The chemical problem at this site was how to cover a helical surface where hydrophobic and aromatic side chains lie among charges of both signs. A binder has to bury the greasy parts without stranding a charge or crowding a helix. The target was a methyltransferase family protein from Caminibacter pacificus, possibly just one domain of it, and the binder was a 120-residue nanobody. All structures and binding effects here were computed, and none has been tested experimentally.

Target: MREFYEFIIPYLKGKTLLDIGCGSCRDVAFFTSLGFDVECVEPSIEFRKICSKKDSSIKIYNQKLPHIKLSKKYDVVTLIGVWMHLRKFYYVKAIENLKSLLKRKGVLILSFSTKKRDGFDSINTKNLKFLFLKNGFRLLKENISNDSLDRKIDWVTQVYILDKIT

Starting nanobody: QVKLQQSGGGLVQPGGSLRLSCAASESVSSFDVMGWYRQAPGNQRELVATIISGRYINYADSVKGRFTISRDNAKNTVYLQMNNLEPGDTAVYYCNLIVRRGFDGTDQYWGQGTQVTVSS

Structure prediction before any mutation:
Amino acid sequence: MREFYEFIIPYLKGKTLLDIGCGSCRDVAFFTSLGFDVECVEPSIEFRKICSKKDSSIKIYNQKLPHIKLSKKYDVVTLIGVWMHLRKFYYVKAIENLKSLLKRKGVLILSFSTKKRDGFDSINTKNLKFLFLKNGFRLLKENISNDSLDRKIDWVTQVYILDKIT
Amino acid sequence: QVKLQQSGGGLVQPGGSLRLSCAASESVSSFDVMGWYRQAPGNQRELVATIISGRYINYADSVKGRFTISRDNAKNTVYLQMNNLEPGDTAVYYCNLIVRRGFDGTDQYWGQGTQVTVSS
């Protein structure tokens, strides 16, 4: 979505970015074009193979939320199309995991669909924002847009800054 | 398919200037990424400069202060003004366009390349 890039660009600052759930490295070229040193987390071997063929120099970690353990912290962490696959039971653990991956005043960019899925409740965006607020994040901006191919799907983008590290 | 037509380049003495141009065959959104990469013999292709919306610009450290990227959205064209050229700038320069197609993917396009040679 062109609107998505336009919305997040003002918040993409610093040198290091971790793209969690990067898939086939869909956004890596974009983030690299902005001057970031980009690393990925992707548990699917098939996606990691596709991504490595595109760019053999990209560091891709075979891990997943909420159990990502890396020795490095990042200026920006992105979750684009990831949160709707995470069960509510894991929300608090995932938020704590994200805190461990961000530098002080680091930026978290979250984008997800609110479409109902078989066997899962849709994401309640107000409750999710409340959980992030209670866990040391401050919301900088939120945007809601429709998928051009399915008018019943809202895509939500939330930009957070990490104000409190514990 | 978008085609990227490059022009400019050539041979110049150290300290000289060149201007590269690259026109896209279709309309380009102001928030699509346009840019320049270069590749010297035996090296990997490296980023030189990128521009989004005429406002979000990134330069490789090796060219900061000497090169200026700009774009004309009405003409779907990106430019690279190269000043104070050095022998280390000798390379094939490639135009690049990155287009986001919703949440499902991006398309990336490359020009055919333009030789820049800096030699006395």

Numbering runs sequentially along each chain and follows no antibody scheme. At the start, the nanobody's CDR1 and CDR2 packed against the target's Glu6, Ile9, Phe30, Ser33 and Leu34, while Arg100 in CDR3 formed a salt bridge with target Asp27. Each mutant was compared with the baseline, meaning the best design so far, and every swap was in the nanobody.

The first mutant combined V33Y in CDR1 with T50H in CDR2, and predicted affinity fell. Val33 had packed on target Phe30, while Thr50 had rested against target Ser33 and hydrogen-bonded to its backbone. The mutant had no reliable pose. Two rings may have been too bulky in place of small branched side chains, but neither swap could be blamed individually.

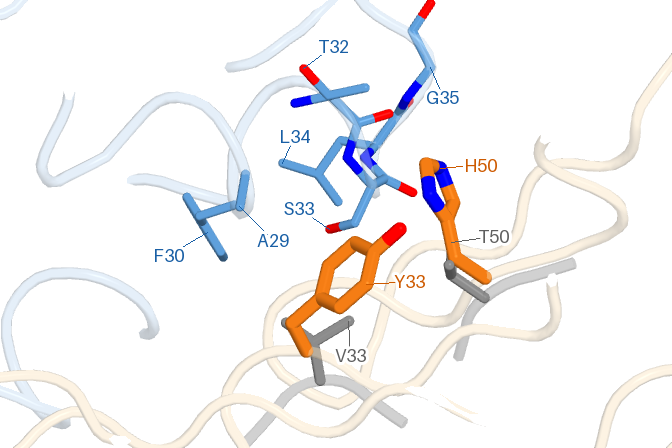
V33Y and T50H overlaid on the baseline pose near target Phe30 and Ser33, with old side chains gray, new ones orange and target residues blue. Here and below, any dashes link polar atoms that lie close in one sampled model; the text follows the consensus of the predictions, so the two can differ.

I98L in CDR3 left predicted affinity about the same. Ile98 had packed on target Ala29, and leucine reached both Ala29 and Phe30, while the binder's Thr106 gained a hydrogen bond to target Tyr5. The extra contacts brought no clear benefit, so the baseline stayed.

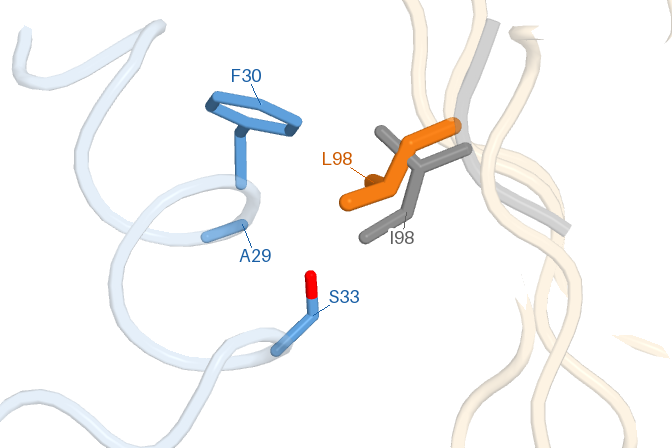
I98L beside target Ala29, Phe30 and Ser33.

With I52V in CDR2, predicted binding was again essentially unchanged. Ile52 had lain against the target's hydrophobic Ile9 and Leu34. Valine offers similar chemistry with one carbon fewer, but the mutant could not be placed with confidence, so whether it kept that packing was unclear. Isoleucine was retained.

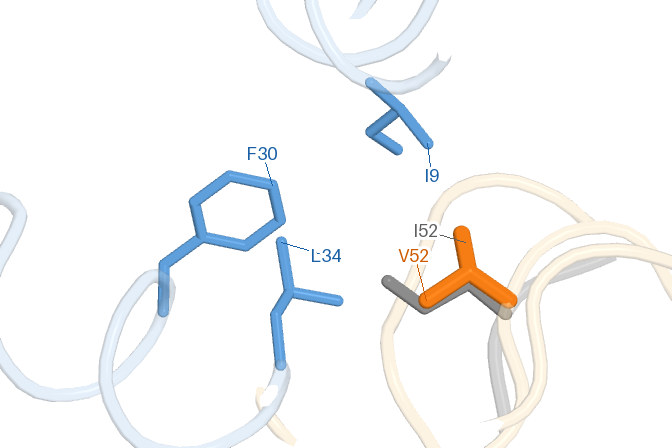
I52V with target Ile9, Phe30 and Leu34.

G102Y in CDR3 made the nanobody less likely to bind, by the model. Gly102 had only grazed target Met1, and no dependable pose emerged with tyrosine. The loop may have needed glycine's flexibility or lacked room for a ring.

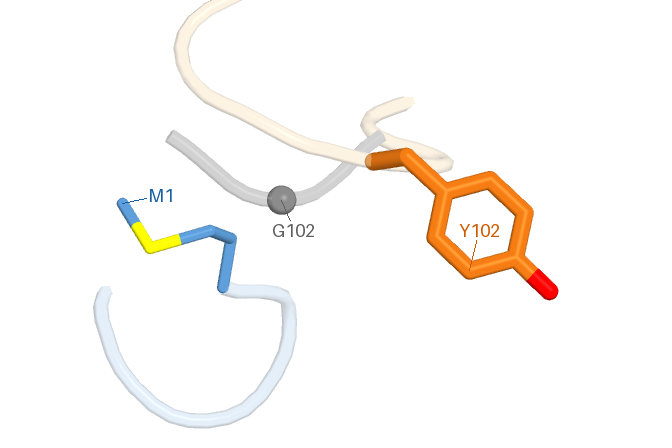
G102Y near target Met1.

N58R in CDR2 was predicted to weaken binding. Asn58 had made only light contact with target Ser33, Leu34 and Gly35, where a helix gives way to a loop. The arginine mutant's position was uncertain, but a long, charged side chain plausibly suited this spot less well than a compact amide.

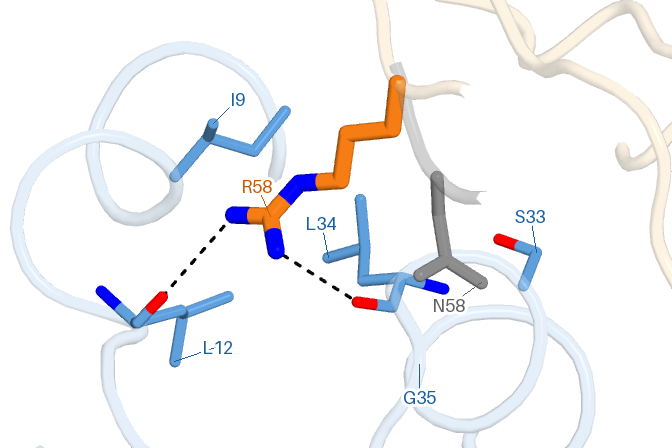
N58R near target Ser33, Leu34 and Gly35.

Predicted affinity also fell with T106I in CDR3. Thr106 had hydrogen-bonded to the backbone of target Arg26, which isoleucine's side chain cannot do. With no trustworthy pose to inspect, one could only infer that a hydrocarbon was a poor neighbor for this charged part of the target.

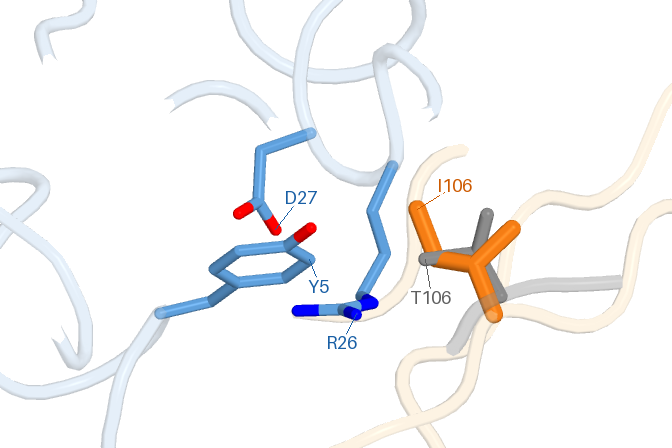
T106I with target Tyr5, Arg26 and Asp27.

Pairing I98L with T106K was predicted to weaken binding. The modelled complex was too uncertain to show what became of the contacts with target Ala29 and Arg26. Since I98L alone had been neutral, lysine was the likelier cause, perhaps because it added positive charge near Arg26.

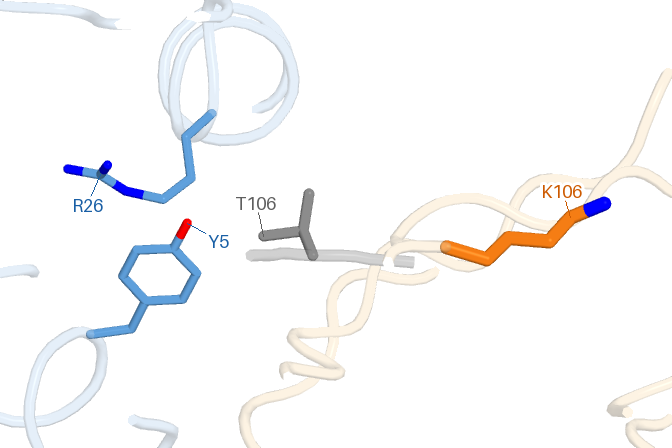
T106K overlaid on the baseline pose near target Tyr5 and Arg26.

T106D raised predicted affinity and became the new baseline. Aspartate gave up threonine's backbone hydrogen bond and only brushed target Arg26, Ala29 and Phe30. Elsewhere, the binder's Arg100 no longer sat close to the like-charged Arg26 and gained packing on target Phe30, while the binder's Phe31 picked up target Arg2.

Asp106 formed no salt bridge, so the benefit may have come from easing repulsion in a positive neighborhood. That would fit the results with isoleucine and lysine too, and it suggested that threonine's hydrogen bond was dispensable.

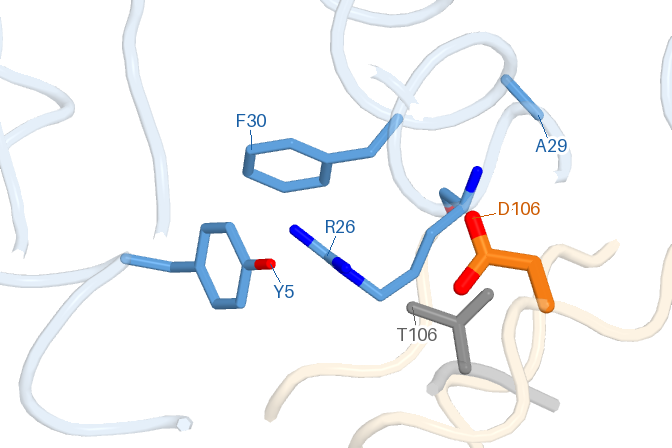
T106D with target Tyr5, Arg26, Ala29 and Phe30.

On this baseline, N58G sent predicted affinity down sharply. Asn58 had by now been packing on target Leu34, and the glycine mutant yielded no credible pose. Removing the side chain presumably cost that contact and may have loosened the backbone. Together with the arginine result, this pointed to a need for a modestly sized side chain here.

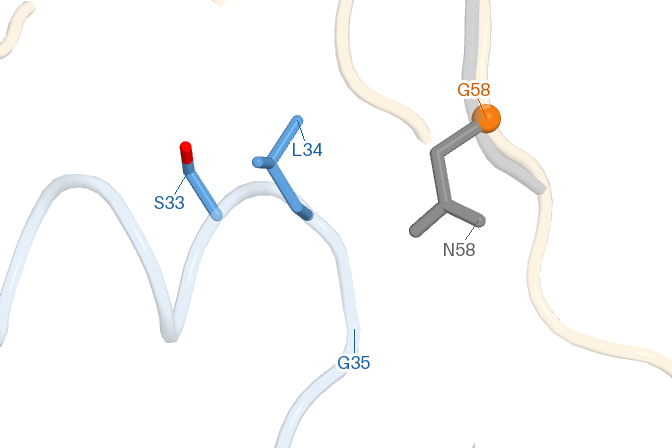
N58G overlaid on the baseline pose beside target Ser33, Leu34 and Gly35.

I98L, tried now with Asp106 in place, was predicted to strengthen binding and was carried forward. As before, leucine extended the packing from target Ala29 to Phe30. Contact with target Tyr5 was gained by the binder's Phe31 and lost by its Arg100. Leucine branches farther from the backbone than isoleucine, which may suit this hydrophobic patch, though the contacts did not explain why it helped only now. A neutral swap can be worth revisiting once its surroundings change.

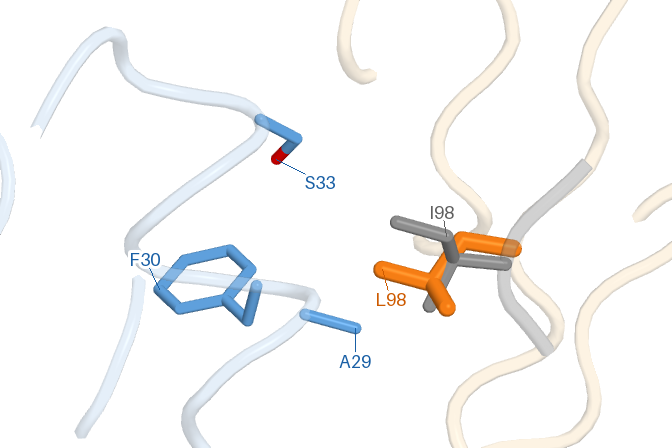
I98L in the Asp106 background, beside target Ala29, Phe30 and Ser33.

The mutant carrying L98W and D106Y was far less likely to bind, by the model. Leu98 had fitted against target Ala29 and Phe30, and Asp106 had lightly touched Arg26 and Phe30. No convincing pose remained. Crowding by two aromatics and loss of the negative charge were both plausible causes, and this mutant could not separate them.

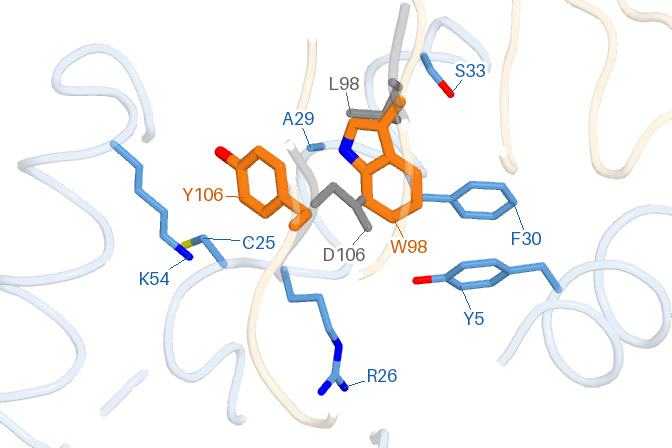
L98W and D106Y near target Tyr5, Arg26, Ala29, Phe30 and Ser33.

G105L in CDR3 lowered predicted affinity. Gly105 had just reached target Arg26, whereas leucine made no consistent contact with the target. The swap probably restricted the loop and exposed a greasy side chain for nothing in return.

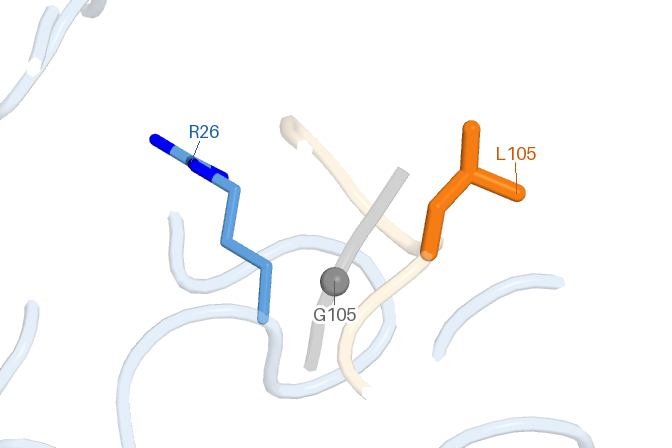
G105L near target Arg26.

With F31I in CDR1 and S53Y in CDR2, predicted affinity rose greatly, and this mutant became the baseline. Phe31 had packed on target Arg2 and Tyr5, while Ser53 had made no lasting contact. Afterward the roles were reversed: Ile31 was disengaged, and Tyr53 packed on target Arg2, Tyr5, Glu6, Ile9 and Phe30, with a backbone hydrogen bond to Arg2.

Nearby, the binder's Arg55 gained a salt bridge and its Tyr56 a hydrogen bond, both with target Glu6. The binder's Ile52 regained target Leu34, although its Val33 lost Phe30. Tyrosine's broad ring seemed well suited to bridging the two helices, but F31I may have made room for it, so the credit belonged to the pair.

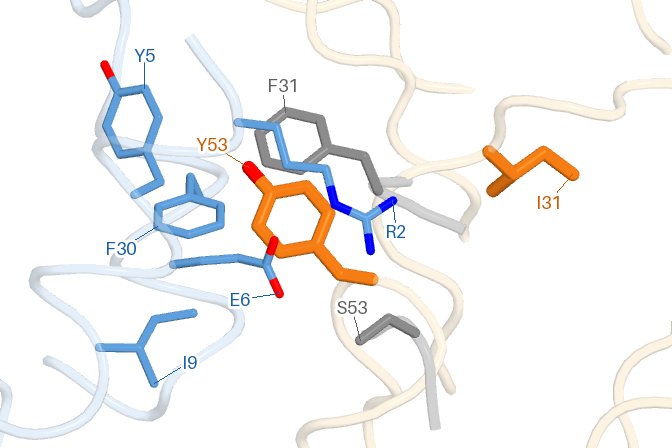
S53Y and F31I with target Arg2, Tyr5, Glu6, Ile9 and Phe30.

R55N in CDR2 was predicted to weaken binding severely. Arg55 had paired with target Glu6, while the shorter, neutral asparagine held no stable contact. The binder's Tyr56 also lost its hydrogen bond to Glu6, and its Tyr53 slipped off target Arg2 and Phe30. New contacts from the binder's Ser30 to Glu6, and from its Ile31 to Arg2 and Tyr5, did not compensate. The salt bridge apparently helped hold CDR2 in position.

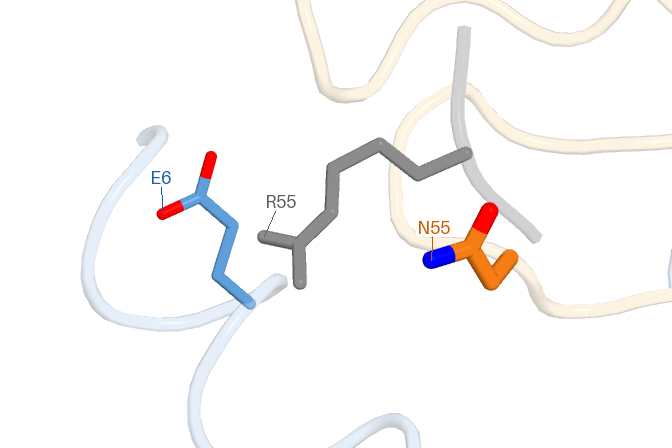
R55N beside target Glu6.

Combining Y53D with G105L caused a large fall in predicted affinity. Tyr53's extensive packing and Gly105's light touch on target Arg26 gave way to an unreliable pose. Aspartate would remove the ring and put a negative charge near target Glu6, which probably hurt. However, G105L had already been unfavorable alone, so the loss could not be assigned wholly to Y53D.

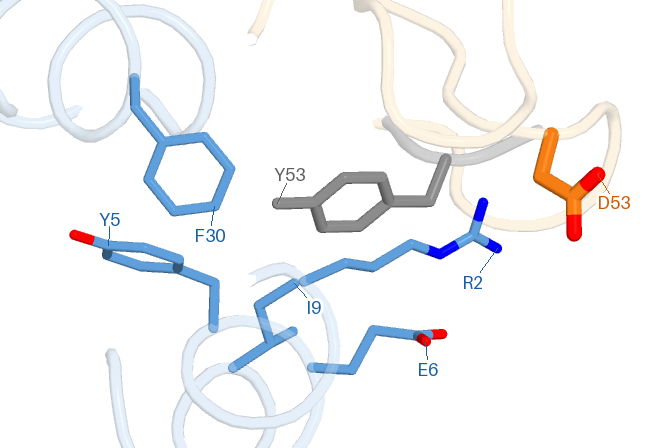
Y53D overlaid on the baseline pose among target Arg2, Tyr5, Glu6, Ile9 and Phe30.

The best design overall carried F31I, S53Y, I98L and T106D. It had a confidently modelled interface and far higher predicted affinity than the starting nanobody.

Final nanobody: QVKLQQSGGGLVQPGGSLRLSCAASESVSSIDVMGWYRQAPGNQRELVATIIYGRYINYADSVKGRFTISRDNAKNTVYLQMNNLEPGDTAVYYCNLLVRRGFDGDDQYWGQGTQVTVSS

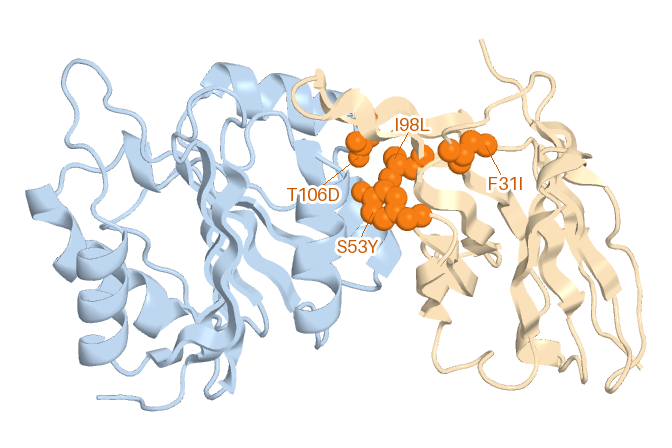
The final complex, with the target pale blue, the nanobody pale orange and side chains that differ from the start shown as orange spheres.

For this target, the predictions favored an interface centered on CDR2. Tyrosine at binder position 53, introduced alongside Ile31, covered the patch around target Tyr5, Ile9 and Phe30, while a long, positive Arg55 and a hydrogen-bonding Tyr56 engaged target Glu6. The compact polar Thr50 and Asn58 bonded to the backbone of target Ser33 and Leu34, with hydrophobic packing from Ile52 and Leu47. Framework Asp61 added a salt bridge to target Lys15.

In CDR3, the predictions favored leucine at 98 against target Ala29 and Phe30, Arg100 paired with target Asp27, and a small acidic residue at 106 near target Arg26. They argued against replacing the glycines at 102 and 105 with bulky residues, putting hydrophobic or positive side chains at 106, stripping or greatly lengthening Asn58, and giving up the charge at 55. Larger rings at 33, 50 and 98 and an acid at 53 also looked unfavorable, though these were tried only in pairs.